The target was orotate phosphoribosyltransferase from Bradymonadales.

Target sequence: MSSLADLKELILRESVQFGEFTLASGQTSRIYIDIRKSSLHSEGAYLIGQCFWERIQSLCPEAKGVGGLTLGADPLVSATAISAHLDGKRFASIIVRKEAKAHGTQRQIEAPGFINPPDQVVAVDDVVTSGGSTLQAIRALREAGFQVKYALAVVDRNAGAKELLADHHVELHSLFSLDDLCK

Starting nanobody, numbered sequentially rather than by an antibody scheme: QVQLVESGGGLVQPGGSLRLSCAASGFTFEYYADLTLGWFRQAPGQGLEAVAAIDSNVGSTGYADSVKGRFTISRDNSKNTLYLQMNSLRAEDTAVYYCAAQDHGDTVLPGLFEYWGQGTLVTVSS

Folding the sequences together gives this model.
């Protein structure tokens, strides 16, 4: 069976709660999602890495790495790079800080030495809503000189991220929509 | 290194007003696109109650029913400061008020907020 089907089952078991939740907007939601409960799970990390690597090979085979905003993306970038390694490919994990370091020349990016601008990378995130945090990571990657044309999320809540990222010339794809998880 | 520091608490009579401030350091509101900021309060012998929240997307705000129409949450990114304007104060508003931040998310649950201030006491007493 597919890694995507196994991952959906894990996410529903570990990362999703149904109920009544108050959002910062004052609106309510019947679903709460914390993907870290799956991405920090041994099986979840493995499945996400496999699913992201497969999707990247289809969407952006020229990509040399994945990058995302700490902390939610950290397990994702490592898991994806491990899956690439198991497939015989050298691939970078890139950690994007929310703010620059207090020292020296390294501001927002932690990356291995083999990846260099203008290499193409895929931006990743665990859950996207407005797309703002994902765009923050994309801007930091572009400031470091990398090309970013695609973003990949575990869950898209369909709250405007696709449109926002498209306005910045990034095509957003997701493993699951909110509707996928509610069914 | 990340700090949230509340100020503006004190003793006030019923029907009065107070403005709470929460100055942030060690991180900059403007750099956090999916930032949610909130005020929580804890009355003696009670658990934490969410009072108000503001998200970074369109500046949407939410309020507890008990304070709706009386309290206004706002933020000033240039000053890296969150505010709570409290009008028509009642004895039931007596509590320690905490400023809190959630740097990736929009659900208003105390356990989801990573950064907390130490609190400022508001006493409403006739």
């Amino acid at each position: 069976m597919s890694s995507l089907a196994d991952l959906k089952e894990l996410i529903l078991r570990e990362s999703v709660q149904f109920g009544e939740f108050t959002l910062a907007s004052g609106q309510t939601s019947r679903i709460y999602i914390d993907i870290r409960k799956s991405s920090l799970h041994s099986e979840g990390a493995y499945l996400i890495g496999q699913c992201f690597w497969e999707r990247i090979q289809s969407l952006c085979p020229e990509a040399k790495g994945v990058g995302g905003l700490t902390l939610g993306a950290d397990p994702l970038v490592s898991a994806t790079a491990i899956s690439a390694h198991l497939d015989g490919k050298r691939f970078a994990s890139i950690i994007v800080r929310k703010e620059a370091k207090a020292h020296g020349t390294q501001r927002q990016i932690e990356a291995p030495g083999f990846i260099n601008p203008p290499d193409q990378v895929v931006a990743v995130d665990d859950v996207v809503t407005s797309g703002g945090s994902t765009l923050q990571a994309i801007r930091a990657l572009r400031e470091a000189g990398f090309q970013v044309k695609y973003a990949l999320a575990v869950v898209d809540r369909n709250a405007g991220a696709k449109e926002l990222l498209a306005d910045h010339h990034v095509e957003l794809h997701s493993l699951f929509s909110l509707d996928d998880l509610c069914k | 290194q990340v700090q949230l520091v509340e100020s503006g608490g004190g003793l006030v009579q019923p029907g009065g007003s107070l403005r709470l401030s929460c100055a942030a350091s060690g991180f900059t509101f403007e750099y956090y696109a999916d930032l949610t900021l909130g005020w929580f309060r804890q009355a003696p012998g009670q658990g934490l109650e969410a009072v108000a929240a503001i998200d970074s997307n369109v500046g949407s705000t939410g309020y507890a029913d008990s304070v709706k129409g009386r309290f206004t949450i706002s933020r000033d990114n240039s000053k890296n400061t969150l505010y709570l304007q409290m009008n028509s104060l009642r004895a039931e508003d007596t509590a320690v008020y905490y400023c809190a931040a959630q740097d990736h998310g929009d659900t208003v649950l105390p356990g989801l907020f990573e950064y907390w201030g130490q609190g400022t006491l508001v006493t409403v007493s006739s």

Every structure and every verdict on binding here came from a prediction of the interface, not from a measurement.

## Candidate 1: D55->Y

The substitution D55->Y in CDR2 was predicted to bind better than the starting design. The aspartate had only grazed target A24, whereas the tyrosine rested against it and hydrogen-bonded to target T129. The ring's extra reach and surface probably outweighed some losses in CDR1, where binder Y32 slipped off target E99 and binder D34 let go of target S130 and G132. This candidate became the reference, the best design so far and the base for further substitutions.

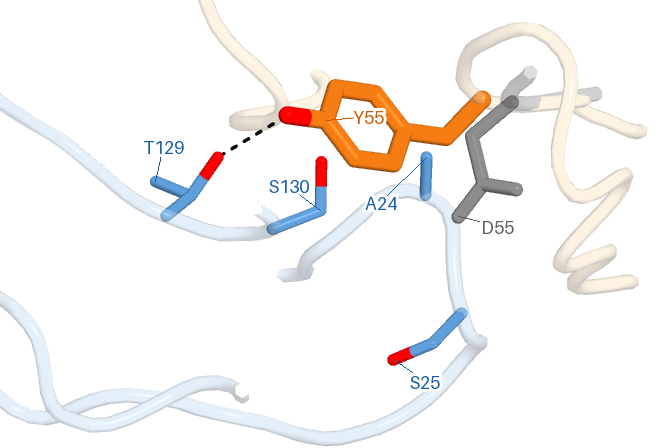
D55->Y beside target A24, S25, T129 and S130, with the old side chain in gray, the new one in orange and target residues in blue. Each close-up shows one of several predicted models, with close polar atoms joined by dashes; the text follows the consensus of the predictions, so the two can differ.

## Candidate 2: T36->F

The calculation strongly disfavored T36->F in CDR1. Threonine had made only glancing contact with target A24, and with phenylalanine the nanobody could not be placed reliably on the target. A large ring may have crowded the space around A24 or disturbed the nanobody's own loops.

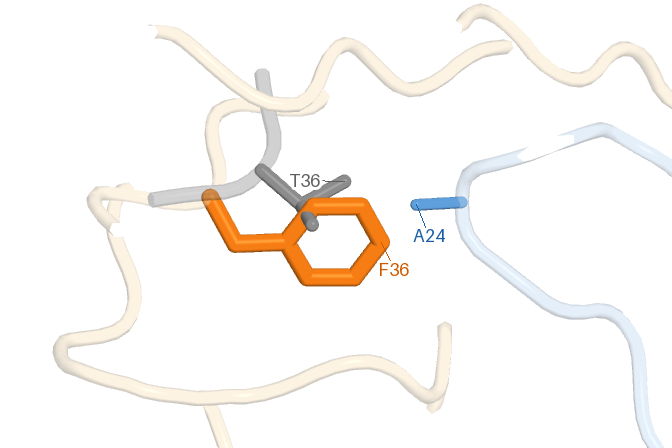
T36->F next to target A24.

## Candidate 3: D106->W

In CDR3, D106->W was predicted to weaken binding severely. The aspartate had formed a salt bridge with target R157, while its backbone hydrogen-bonded to that of target A24. No dependable pose emerged for the variant, but the likely trouble was trading a well-placed negative charge for a bulky, neutral ring.

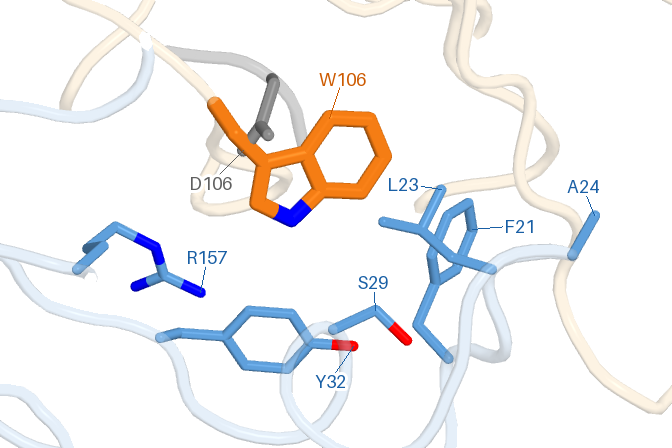
D106->W among target F21, L23, A24, S29, Y32 and R157.

## Candidate 4: T28->V

Predicted binding was essentially unchanged by T28->V in CDR1. The threonine's backbone had hydrogen-bonded to target E99, and valine kept no consistent contact with the target. Meanwhile, binder D34 gained hydrogen bonds to target S130 and S133. Either these changes offset each other or neither mattered much, and the reference kept T28.

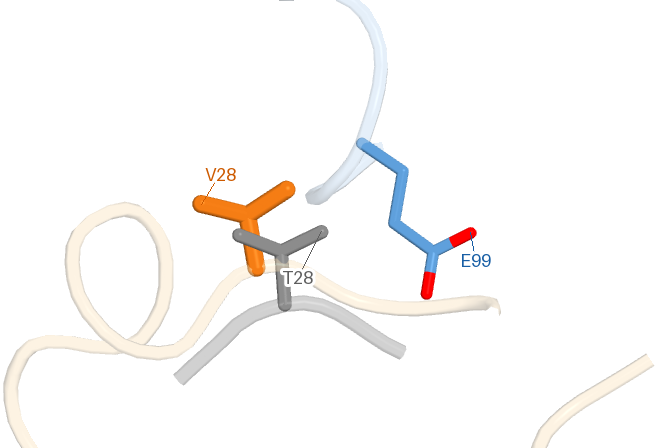
T28->V near target E99.

## Candidate 5: H104->D and L112->M

A candidate combining H104->D and L112->M, both in CDR3, was predicted to bind much worse. Histidine had lain against target R36, and the aspartate replacing it brought a negative charge close to target D126. Methionine preserved the leucine's contact with target Y32.

Repulsion between the two aspartates was the more plausible cause, though neither substitution was tried alone. Added contacts from binder D34 and D103 did not rescue the pair.

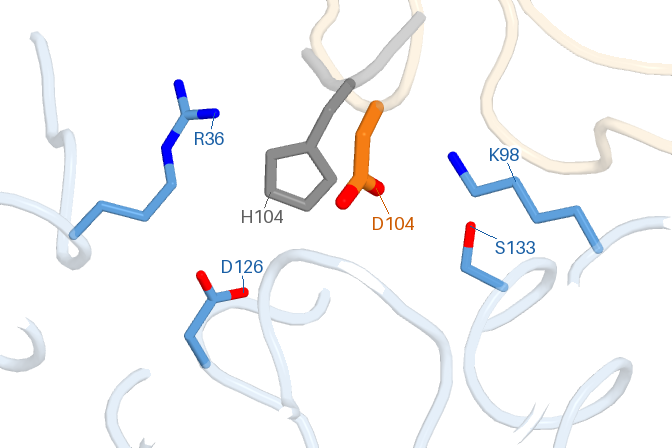
H104->D with target R36, K98, D126 and S133.

## Candidate 6: D103->E

With D103->E in CDR3, the nanobody was predicted to bind about as well as the reference. D103 had made a backbone hydrogen bond to target K98, which the longer glutamate only brushed, and binder D34 again picked up hydrogen bonds to target S130 and S133. Keeping a negative charge near the lysine may have made the swap tolerable, but it was not carried forward.

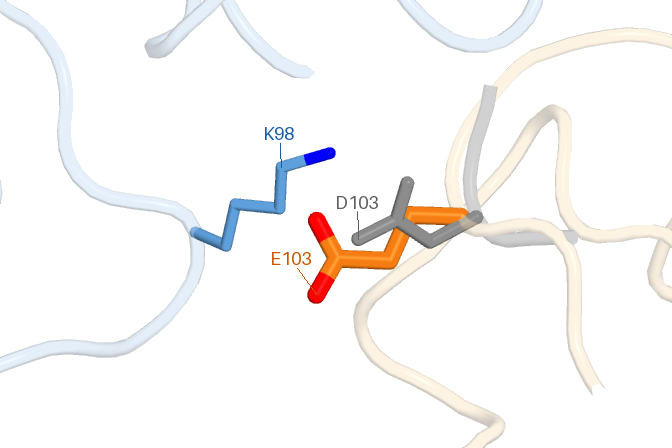
D103->E beside target K98.

## Candidate 7: A33->G and N57->G

Together, A33->G in CDR1 and N57->G in CDR2 were predicted to boost binding. Alanine had sat against target G132, while the glycine made a backbone hydrogen bond to Q136 in the same target helix. N57 had lacked a stable contact, and G57 just skimmed target S130. Nearby, binder Y32 regained its packing against target E99 and added a hydrogen bond to it, and binder D34 recovered its bond to target S130.

Glycine takes little room and allows unusual backbone angles, so the loops may have settled more comfortably. The credit could not be divided between the substitutions, and both entered the new reference alongside Y55.

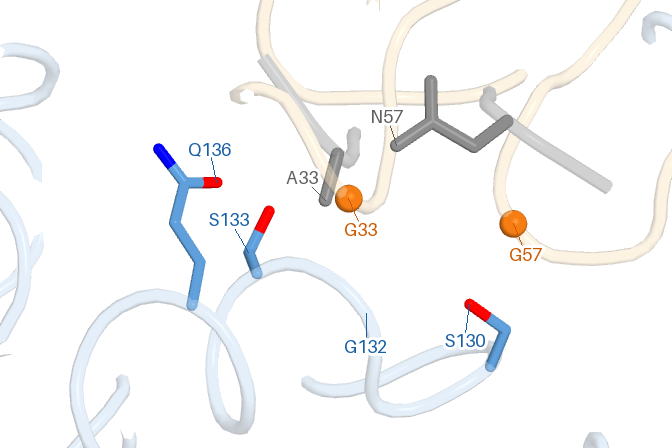
A33->G and N57->G with target S130, G132, S133 and Q136.

## Candidate 8: A53->V

By the model, A53->V in CDR2 made the nanobody far less likely to bind. The alanine's methyl group had nestled against target A24, and the valine variant yielded no trustworthy complex. Valine branches right next to the backbone, so even this modest enlargement may have been too much for a snug site.

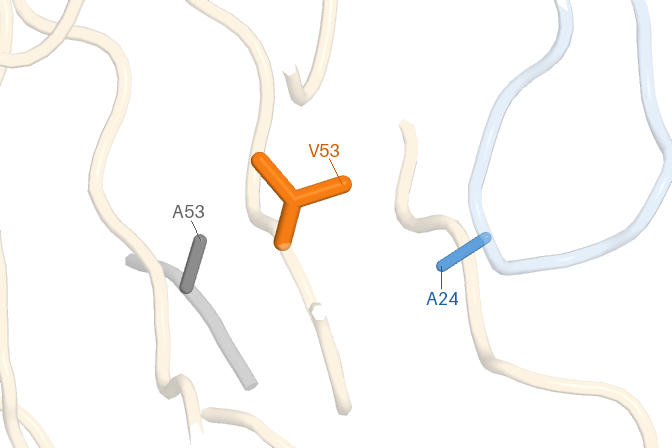
A53->V facing target A24.

## Candidate 9: T28->K and L112->W

Pairing T28->K in CDR1 with L112->W in CDR3 was predicted to diminish binding sharply. In the reference, T28 had a backbone hydrogen bond to target E99, and L112 leaned on target Y32. The variant's position on the target was too uncertain to read new contacts from it. Tryptophan may have been too bulky beside that tyrosine, but the earlier tolerance of valine at position 28 did not rule out a problem with lysine.

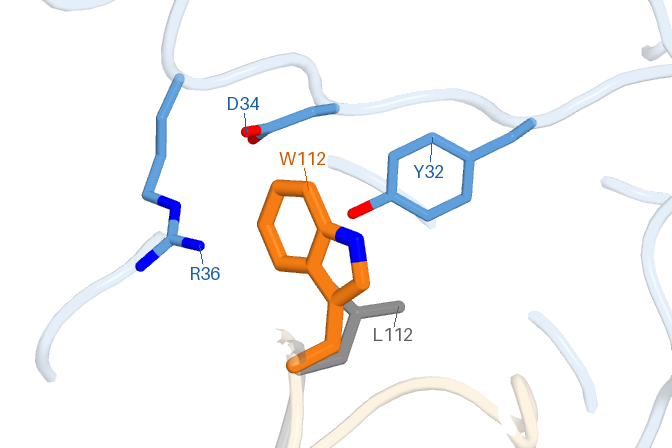
L112->W laid onto the reference's pose, near target Y32, D34 and R36.

## Candidate 10: T107->S

The CDR3 substitution T107->S was heavily disfavored by the calculation. Threonine had packed against two aromatic residues on the target's strands, F21 and Y32, and serine left the model without a convincing binding arrangement. Serine keeps the hydroxyl but lacks the methyl group, which suggested that nonpolar contact with those rings mattered.

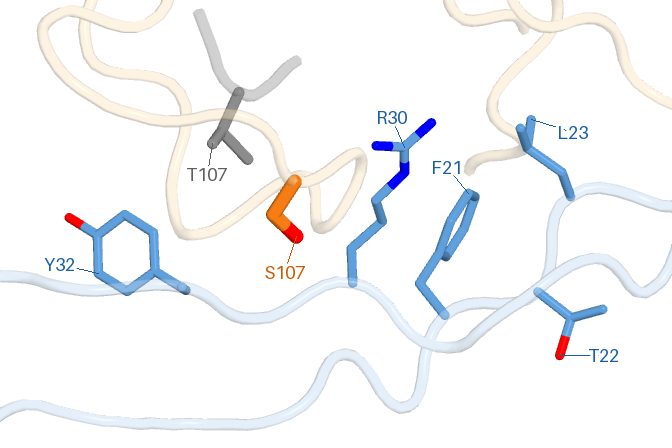
T107->S among target F21, T22, L23, R30 and Y32.

## Candidate 11: Y31->Q

Y31->Q in CDR1 was predicted to bind worse than the reference. Glutamine retained the backbone hydrogen bond to target Q136 but lost the tyrosine's packing against target E99. Binder T28 also lost its hydrogen bond to E99, and binder Y32 its packing there. The ring at position 31 therefore seemed to help hold this stretch of CDR1 against the target loop.

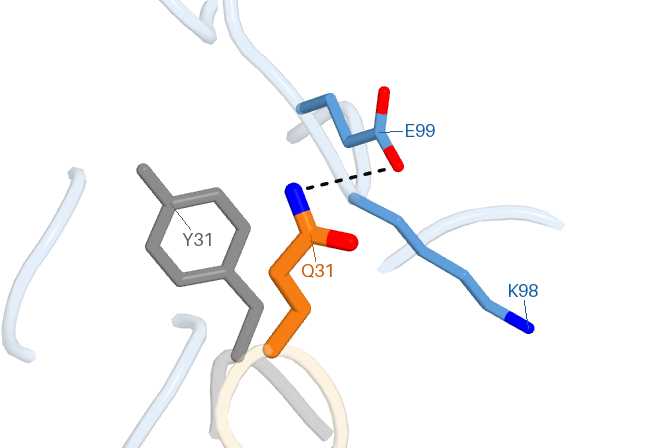
Y31->Q near target K98 and E99.

## Candidate 12: Y55->K

Back in CDR2, Y55->K was predicted to weaken binding greatly. In the current reference, the tyrosine lay against target A24 and S130 and hydrogen-bonded to the latter. With lysine, no reliable complex was predicted. A flexible, charged chain was probably a poor stand-in for a flat ring, consistent with tyrosine's earlier advantage over aspartate.

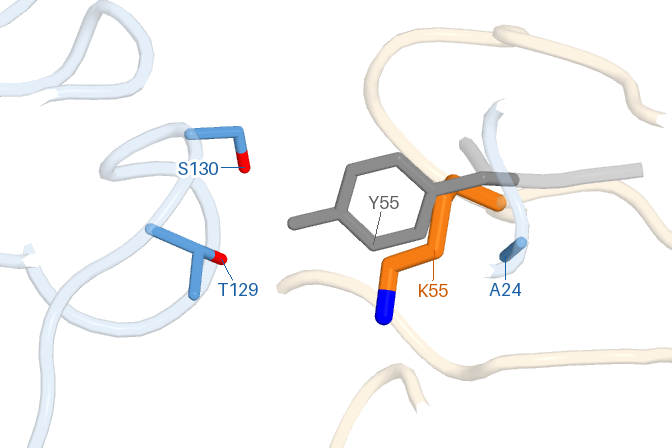
Y55->K beside target A24, T129 and S130.

## Candidate 13: T61->L and T107->Q

The candidate carrying T61->L in CDR2 and T107->Q in CDR3 was much less likely to bind, by the model. Position 61 stayed at the fringe, lightly touching target A24 and S25 and losing a faint contact with G26. Glutamine at 107 still met target Y32 but no longer packed against target F21.

Binder D34, D103 and L109 gained contacts with target G132, S133 and Y32, respectively, without making up the difference. Losing F21 was a reasonable suspect given the serine result, although the leucine could also have contributed.

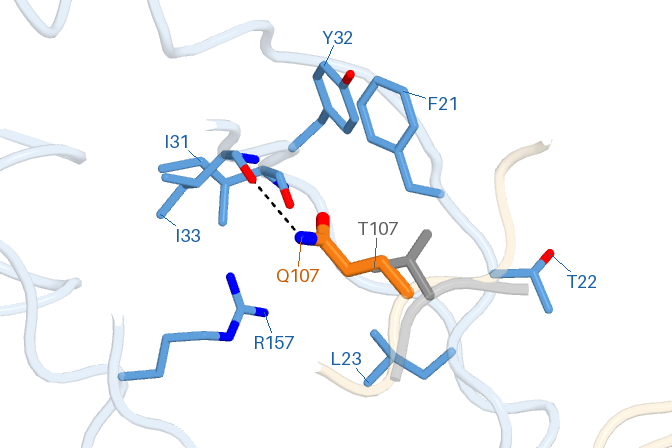
T107->Q with target residues including F21, L23, Y32 and R157.

## Candidate 14: F27->W and Y32->G

Two CDR1 substitutions, F27->W and Y32->G, were together predicted to diminish binding drastically. F27 had scarcely reached target E99, whereas binder Y32 had packed against target K98 and E99 and hydrogen-bonded to the glutamate. The variant had no well-defined pose. Removing the tyrosine side chain was the more obvious liability, but the larger ring at 27 might also have distorted the loop.

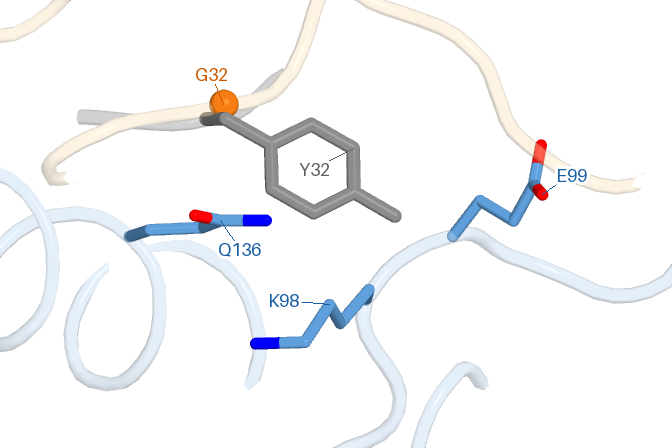
Binder Y32->G near target K98, E99 and Q136.

## Candidate 15: T107->Y

T107->Y in CDR3 was predicted to strengthen binding. Tyrosine kept the threonine's contacts with target F21 and Y32, extended its packing to target L23 and R157, and hydrogen-bonded to the backbone of target I31 and I33. Binder L109 also came to rest against target Y32.

The site apparently had room for a rigid ring with a polar tip. That reading fit the other variants too, since serine and glutamine offered little nonpolar surface. This candidate became the reference.

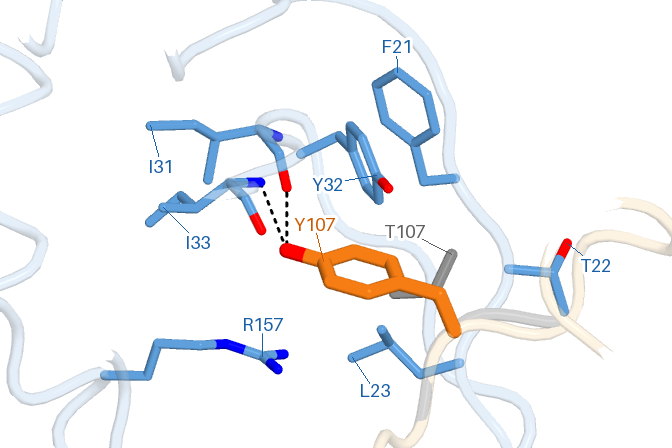
T107->Y among target F21, L23, I31, Y32, I33 and R157.

## What the predictions favored

Candidate 15 ranked highest in the series. It carried A33->G, D55->Y, N57->G and T107->Y, had a confidently modelled interface, and was predicted to bind far better than the starting nanobody.

Final sequence: QVQLVESGGGLVQPGGSLRLSCAASGFTFEYYGDLTLGWFRQAPGQGLEAVAAIYSGVGSTGYADSVKGRFTISRDNSKNTLYLQMNSLRAEDTAVYYCAAQDHGDYVLPGLFEYWGQGTLVTVSS

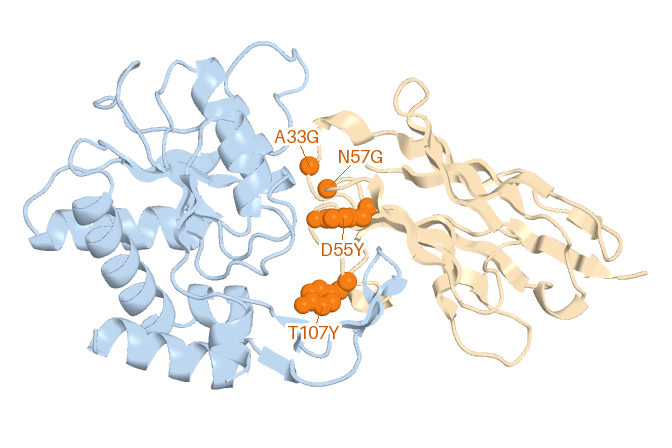
The whole final complex, with the target in pale blue, the binder in pale orange and the side chains that differ from the start as orange spheres.

In CDR3, the predictions favored tyrosine at 107, against the target's F21, L23 and Y32, and aspartate at 106, opposite target R157. Binder V108 paired its backbone with target T22, and L109 and L112 supplied nonpolar contact with target Y32. Binder H104 hydrogen-bonded to target S133, and either acidic residue was acceptable at 103, near target K98.

In CDR2, the preference was for tyrosine at 55, spanning target A24 and S130, and a small alanine at 53. CDR1 was best served by tyrosines at 31 and 32 against the target's K98 and E99 loop, with binder D34 hydrogen-bonding to target S130 and S133. Glycines at 33 and 57 were favored as a pair.

The calculation disfavored extra bulk at binder positions 36, 53 and 106, all close to target A24, as well as loss of the rings at 31 and 55 or of nonpolar surface at 107. On the less certain evidence of paired substitutions, it also argued against a negative charge near target D126, tryptophan at binder position 112 and glycine at binder position 32.